Scientist: The site on toxin YafO from Hahella mixes charged side chains with aromatic and aliphatic ones. How does a small helical binder satisfy both kinds at once?

The target is: MAVRLFYGKDIELQRHVPAVKKVIDAFEYYVNTGDPGRMFGKDVLTMRPRLAWEEKVKHVHLLDEKRFKIEKLHLRIQDRRTSDSFLLYCPGYLNPDYYMLLTIVWDNGHDFLRTDEKSLQKYAEEAFEFRMKW

The starting minibinder, 88 residues long, is: MSDEKYQAKLLVRRLMRIVEDLQEGEENNPAHIAFAKREVAKFTSSEKELLREMLSKKGVEVESFLESPEGREKTLKALKKVMRELNE

Structure prediction before any mutation:
Amino acid sequence: MAVRLFYGKDIELQRHVPAVKKVIDAFEYYVNTGDPGRMFGKDVLTMRPRLAWEEKVKHVHLLDEKRFKIEKLHLRIQDRRTSDSFLLYCPGYLNPDYYMLLTIVWDNGHDFLRTDEKSLQKYAEEAFEFRMKW
Amino acid sequence: MSDEKYQAKLLVRRLMRIVEDLQEGEENNPAHIAFAKREVAKFTSSEKELLREMLSKKGVEVESFLESPEGREKTLKALKKVMRELNE
Repeated sequence: MAVRLFYGKDIELQRHVPAVKKVIDAFEYYVNTGDPGRMFGKDVLTMRPRLAWEEKVKHVHLLDEKRFKIEKLHLRIQDRRTSDSFLLYCPGYLNPDYYMLLTIVWDNGHDFLRTDEKSLQKYAEEAFEFRMKW
Repeated sequence: MSDEKYQAKLLVRRLMRIVEDLQEGEENNPAHIAFAKREVAKFTSSEKELLREMLSKKGVEVESFLESPEGREKTLKALKKVMRELNE
């Protein structure tokens, strides 16, 4: 099916950054094929704030290649691939093959999810507006 | 987008949420149906009239989603069509 990517404000400002472009390219492959490759780990719904959960905002963990090589037997199962970095995103509502990339959290992702409800609410509101249209 | 169109989209999304929550729960759970009825009651009279008008153009009665799983599915399909039209 026809995957189409959209970018929230944070990602749009950073699309030129090589590390961000690498994540975007890998994400497009991931949602087109179901193959997380070596970059994407555990991919789960964001359970709070309530709006994030309602709008199907997910966070998928980002892995570095060296860790994957060293721990490869343990990390064969995607659900066991965790890190302190992730990509925050959501699918479309009217178009389930559309995705909006909201932000990348490069470090302290666990603490971000636990404590930064204001930022999470902001991203959830972007997801809501995206899903109103797409 | 006009403020009127945006407010209509908000109403549609509010109803879609109510229908989806009911569809995702146990179908024969009276507490879920009672909750959905309370959520519908929060719409004003003018909001209910607008929703009824938009759904009737798609051949769907507003209360049908409370009555059966088939009514829920039909209502969501109709509401998605309304959303697409409002986005044009």

Colleague: It begins by laying helices 1 and 4 across the site. All the structures and outcomes here are computed rather than measured.

Scientist: Does Y6F+R84H hold the target more firmly than the starting design?

Colleague: No, far less firmly, by prediction. Binder Y6, in helix 1, hydrogen-bonds to target E129, and R84, in helix 4, to the backbone of target L94. Phenylalanine lacks the hydroxyl and histidine has less reach, so both bonds may be lost, but the mutant has no reliable placement to inspect.

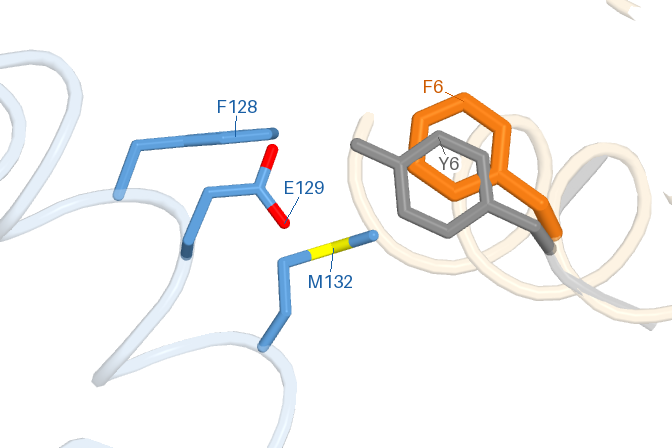
Y6F overlaid on the earlier pose near target F128, E129 and M132, with the old side chain gray, the new one orange and target residues blue. Throughout, dashed lines are the polar contacts of just the one model drawn; the text follows the consensus of the predictions, so the two can differ.

Scientist: Does the binder attach better after M16K?

Colleague: No, it is predicted to attach less well. Either side chain at this helix 1 position rests against target Y93, though lysine brings a charge that may suit the ring poorly. Binder R17 gains contact with target W53, but Y6 loses target E129 and L10 loses target M132.

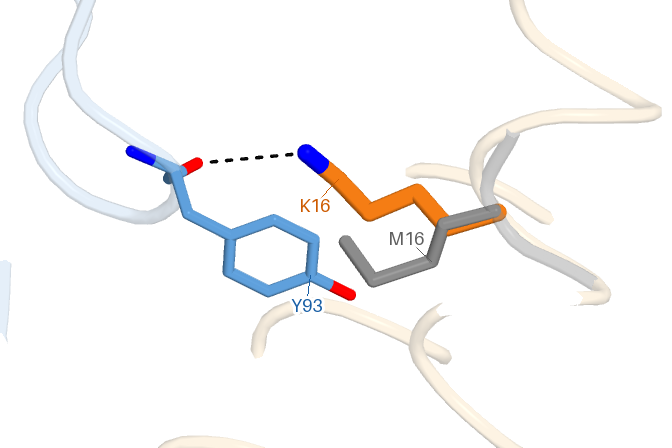
M16K beside target Y93, with the old binder overlaid on the new pose.

Scientist: Should I prioritize Y6W+R84V?

Colleague: No, predicted binding falls sharply. The binding mode becomes uncertain, leaving only inference: tryptophan may not fit where tyrosine meets target E129 and M132, and the valine side chain cannot hydrogen-bond to target L94. Either mutation could be responsible.

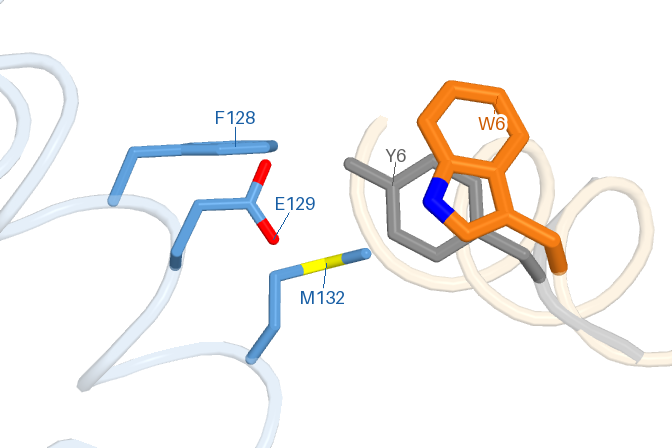
Y6W overlaid on the earlier pose near target F128, E129 and M132.

Scientist: Is K9A worth making?

Colleague: Probably not; a large loss of binding is predicted. Binder K9, in helix 1, lies against target M132, and with alanine no dependable complex emerges. Lysine's long carbon chain may help cover the methionine, although that contact hardly explains so large an effect.

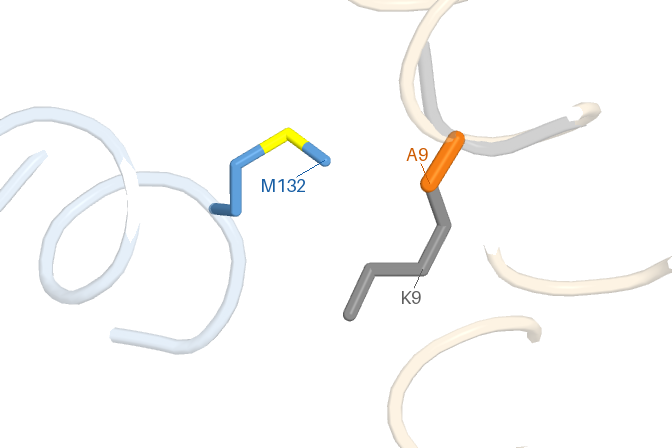
K9A overlaid on the earlier pose beside target M132.

Scientist: How would you characterise the effect of R13Y?

Colleague: Unfavourable: modelled binding suffers. Binder R13, midway along helix 1, forms a salt bridge with target E55 and a hydrogen bond to the backbone of target R131, despite their like charges. Tyrosine hydrogen-bonds to E55 and touches target Y93, F128, R131 and M132, but binder K9 and M83 both lose M132. The rigid ring may fit at its neighbours' expense.

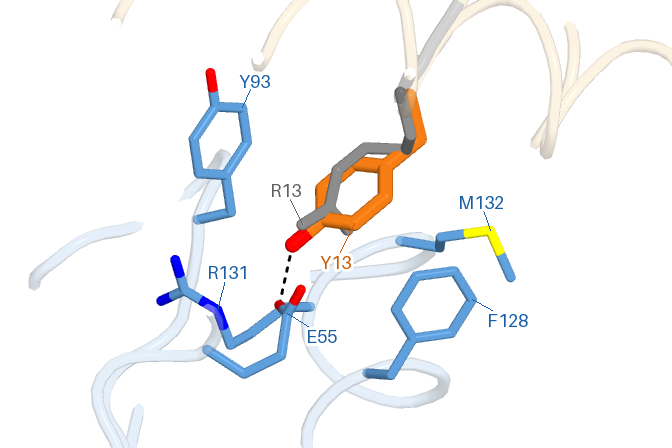
R13Y among target E55, Y93, F128, R131 and M132.

Scientist: How does E24K+R84D change affinity?

Colleague: It is predicted to lower it greatly, with no trustworthy pose. Binder E24, in helix 1, only grazes target K56, but lysine would bring like charges together there. Aspartate at 84 cannot donate arginine's hydrogen bond to target L94. The two effects can't be separated.

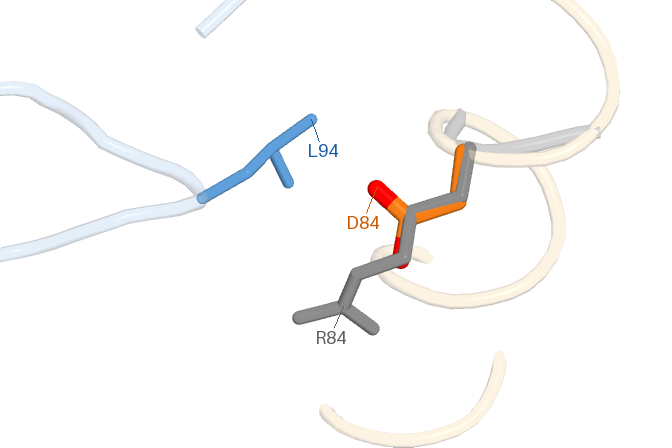
R84D overlaid on the earlier pose beside target L94.

Scientist: Is the target held more firmly with E20M?

Colleague: No, much less firmly in the prediction. Binder E20, in helix 1, touches and hydrogen-bonds to target Y93. Methionine replaces a carboxylate with a greasy chain, which may be unwelcome near target K56. That is a guess, since the mutant can't be placed with confidence.

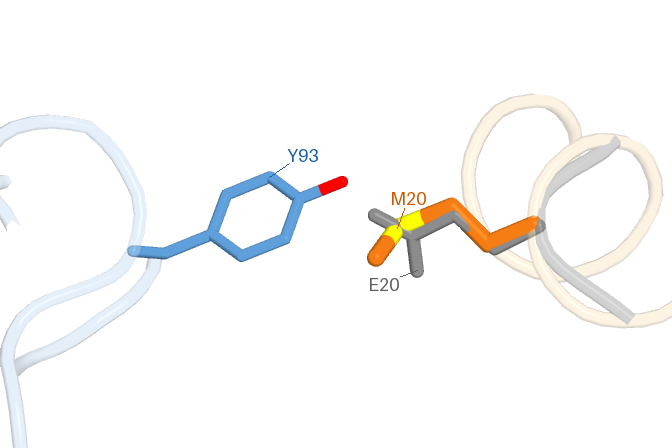
E20M overlaid on the earlier pose beside target Y93.

Scientist: Does K9L+R17E improve attachment?

Colleague: No, the modelled attachment weakens. Binder R17, in helix 1, touches target E54 and forms a salt bridge with E55, whereas glutamate puts like charge beside E55. Leucine at 9 only brushes target M132, and binder R84 and N87 lose hydrogen bonds to the target's backbone. Repulsion is plausible, but both mutations may contribute.

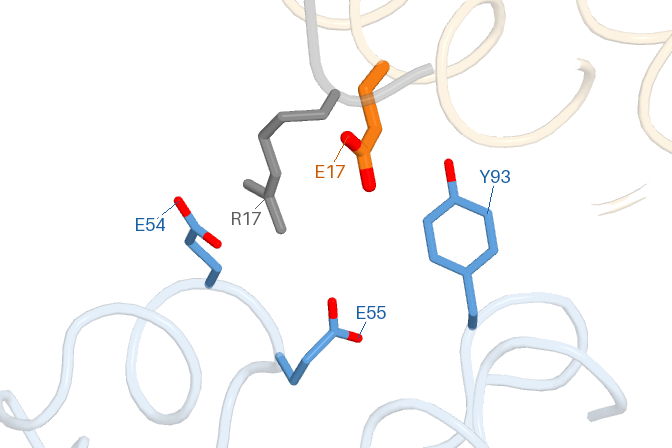
R17E near target E54, E55 and Y93.

Scientist: Would you prioritize M16A+E20D?

Colleague: Yes, predicted binding rises, making this the best design so far. Alanine at 16 still touches target Y93, while the shorter aspartate at 20 gives up the hydrogen bond and has no steady partner. Binder M83 trades target M132 for Y93, and R84 settles against target L94. Smaller side chains may let helix 4 close in, though neither mutation alone can be credited. Both carry forward.

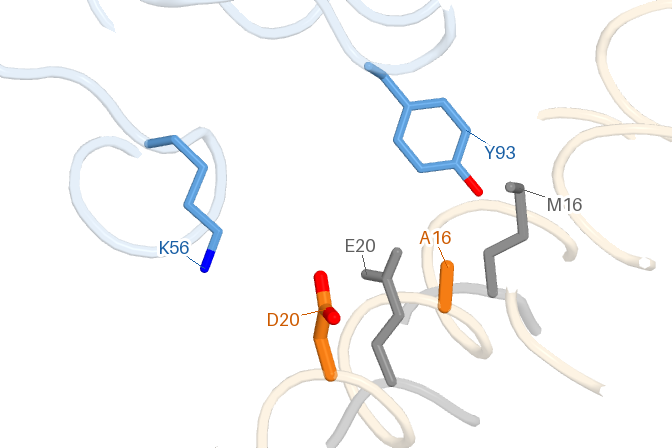
M16A+E20D near target K56 and Y93.

Scientist: What about R13N on that design? Worth it?

Colleague: Probably not; binding is predicted to drop steeply. Asparagine touches target F128 and M132 but loses arginine's contacts with E55, Y93 and R131. A new salt bridge from binder D20 to target K56 doesn't compensate. A short polar side chain seems to leave this central spot underfilled.

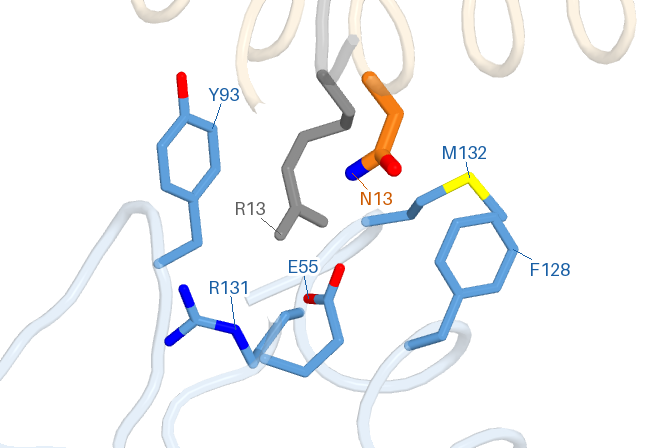
R13N among target E55, Y93, F128, R131 and M132.

Scientist: What is the effect of L10F+R17E?

Colleague: Unfavourable, according to the prediction. Binder L10, in helix 1, touches target F128 and M132, while phenylalanine keeps only F128. R17 pairs with target E54 in the best design so far; glutamate loses that salt bridge and merely skims target W53, E54 and K56. Acid at 17 again looks mismatched, though it is again one of two changes.

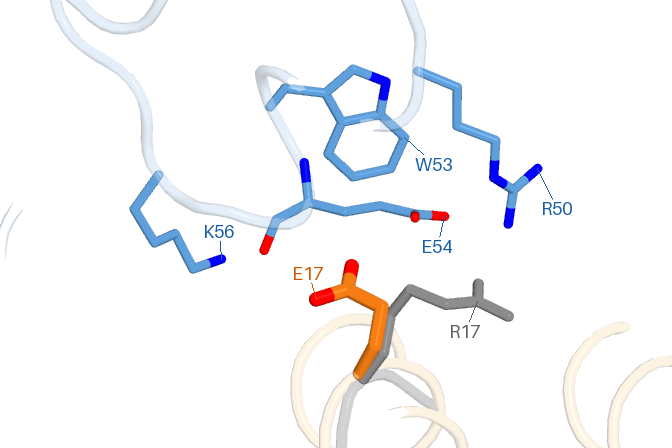
R17E near target R50, W53, E54 and K56.

Scientist: What does V12F+D20E do to affinity?

Colleague: It probably leaves it about unchanged, so neither mutation is kept. Binder V12, in helix 1, is at the fringe of target Y93, and phenylalanine finds no lasting contact. Glutamate at 20 restores the hydrogen bond to Y93, but binder M83 loses Y93 and R13 loses its hold on target R131. The gains and losses may cancel.

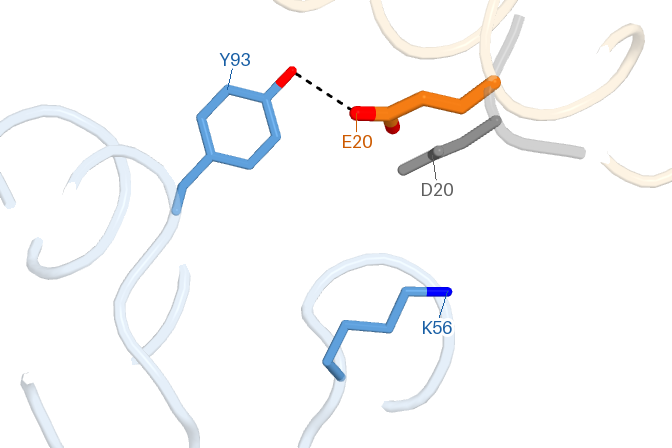
D20E near target K56 and Y93.

Scientist: Does K9F+L79R grip more firmly than the best design so far?

Colleague: No, the predicted grip is far weaker, with no credible docking. Binder K9 here both touches target M132 and hydrogen-bonds to its backbone, a bond the phenylalanine side chain can't make. L79, in helix 4, scarcely reaches target Y93, so arginine might instead disturb the binder's own packing.

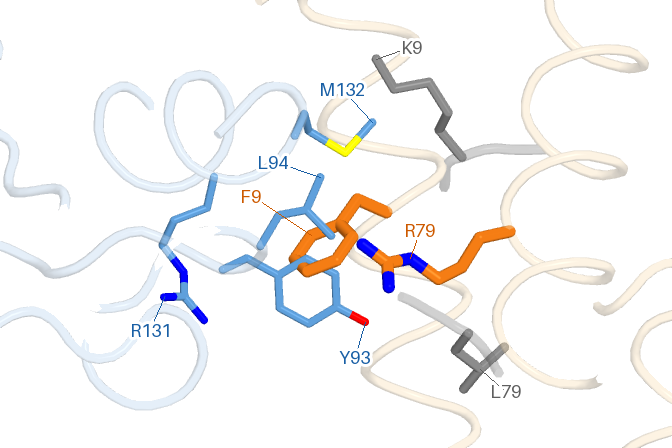
K9F+L79R overlaid on the earlier pose near target Y93, L94, R131 and M132.

Scientist: Is attachment any better after L79M+K80T?

Colleague: No, it is expected to be worse. Binder K80, in helix 4, lies along target Y93 and L94, while threonine only just reaches L94. Methionine at 79 has no steady target contact. Losing lysine's long chain probably uncovers that loop, though the pair doesn't prove it.

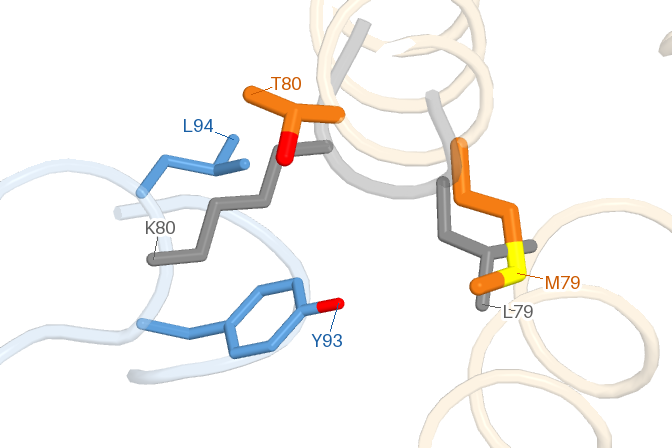
L79M+K80T near target Y93 and L94.

Scientist: Should Y6D be a priority?

Colleague: No, computed binding falls. Tyrosine hydrogen-bonds to target E129 and covers M132, and aspartate does neither. This single mutation suggests that the position needs tyrosine's reach, and that an acid is a poor neighbour for E129.

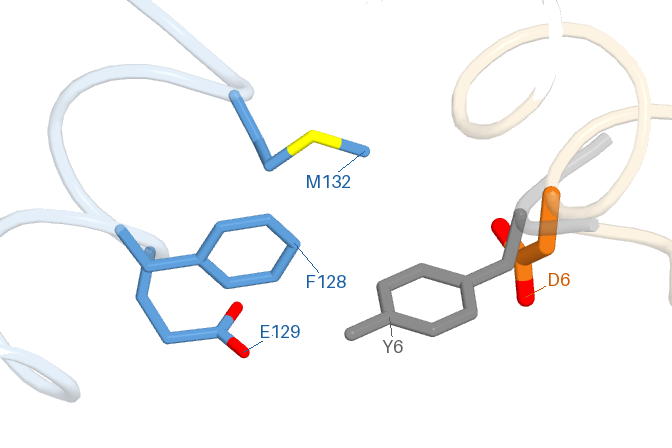
Y6D near target F128, E129 and M132.

Scientist: I'm considering R17F. Worth it?

Colleague: Probably, yes: a gain is predicted, and it becomes the best design so far. Phenylalanine gives up the salt bridge to target E54 but lies against both E54 and W53. Helix 2 joins in, with binder F35 touching W53 and E39 forming a salt bridge with target R50, although K42 also nears that positive charge. The aromatic cluster and wider interface seem to outweigh hydrogen bonds lost by binder Y6 and N87.

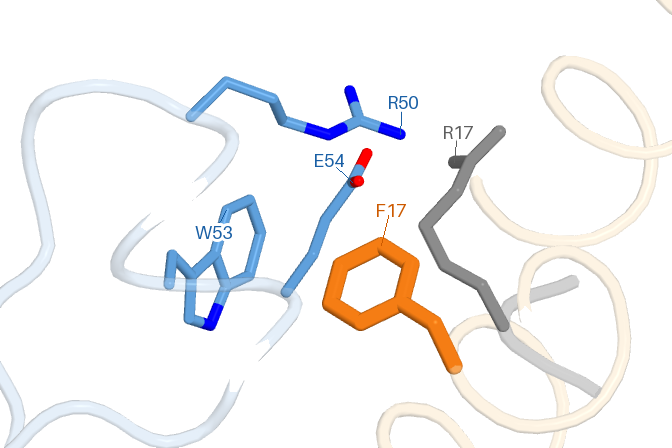
R17F near target R50, W53 and E54.

Scientist: How would you describe the effect of Y6A+E39F?

Colleague: Strongly unfavourable for predicted binding. Alanine at 6 loses tyrosine's contact with target M132. Phenylalanine at 39 loses the salt bridge to target R50 and makes only glancing contact with R50 and E54. Both ends of the interface give something up, in unknown shares.

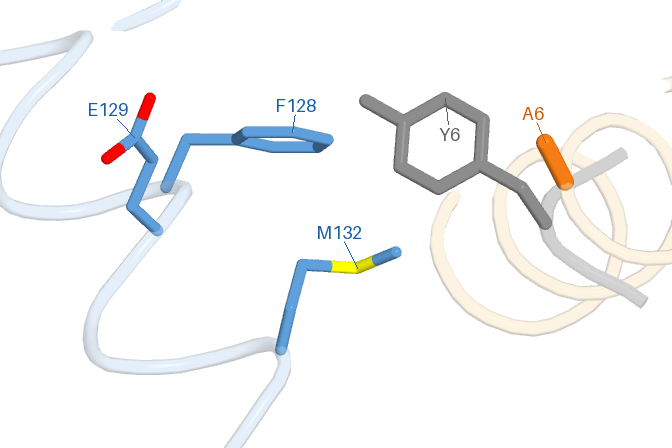
Y6A near target F128, E129 and M132.

Scientist: How does L10T+R13L affect affinity?

Colleague: It probably raises it, and this is now the best design so far. Threonine at 10 keeps the contact with target F128. Leucine at 13 forfeits arginine's salt bridge and hydrogen bond but nestles among target E55, Y93, F128, R131 and M132, with no positive charge facing R131. Binder Y6 regains its bond to target E129, V12 meets Y93 and M83 recovers M132. Leucine may fill the space better than asparagine without tyrosine's crowding, but threonine could share the credit.

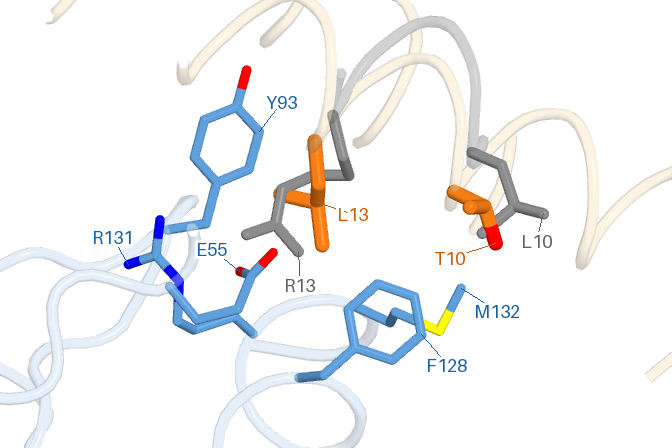
L10T+R13L among target E55, Y93, F128, R131 and M132.

Scientist: Does E39R+K42N leave the target more firmly bound?

Colleague: No, less firmly, as modelled. Asparagine at 42 removes one positive charge near target R50, but arginine at 39 puts another there in place of the salt bridge. Binder F35 also loses target W53, so helix 2 appears to disengage.

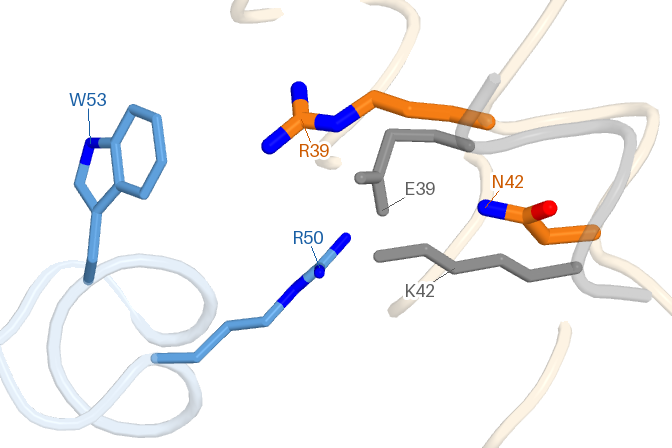
E39R+K42N near target R50 and W53.

Scientist: Which design is best overall?

Colleague: The one carrying L10T+R13L+M16A+R17F+E20D. It is predicted to bind far better than the start, with a confidently modelled interface.

Its sequence is: MSDEKYQAKTLVLRLAFIVDDLQEGEENNPAHIAFAKREVAKFTSSEKELLREMLSKKGVEVESFLESPEGREKTLKALKKVMRELNE

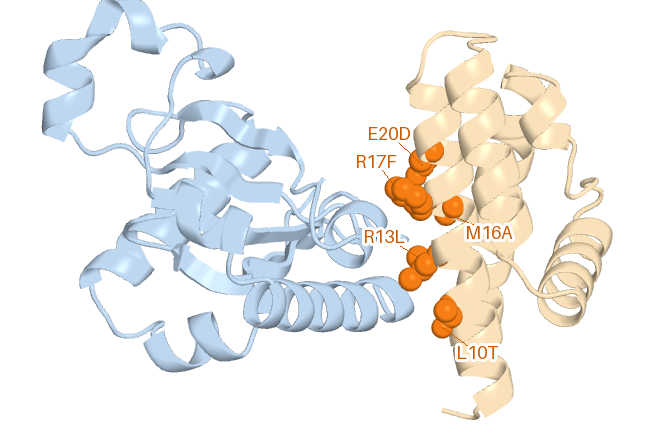
The final complex, with the target pale blue, the binder pale orange and side chains that differ from the start as orange spheres.

Scientist: So what does this target want from a binder?

Colleague: The predictions favor a nonpolar centre on helix 1 with polar partners around it. That means leucine at 13, alongside threonine at 10, against target Y93, F128 and M132, and phenylalanine at 17 against W53. Small alanine at 16 is favored together with aspartate at 20, which ends up paired with target K56.

They also favor keeping binder Y6 for target E129 and M132, and the long chain of K9 for M132. On helix 4, K80, M83 and R84 cover the target's Y93 and L94 loop, while N87 hydrogen-bonds to the M132 backbone. On helix 2, F35 meets target W53 and an acid at 39 complements R50.

Single mutations argue against aspartate at 6, alanine at 9, asparagine or tyrosine at 13, lysine at 16 and methionine at 20. Less certainly, because they come in pairs, the predictions disfavor acid at 17, positive charge at 39, a short side chain at 80 and replacing R84.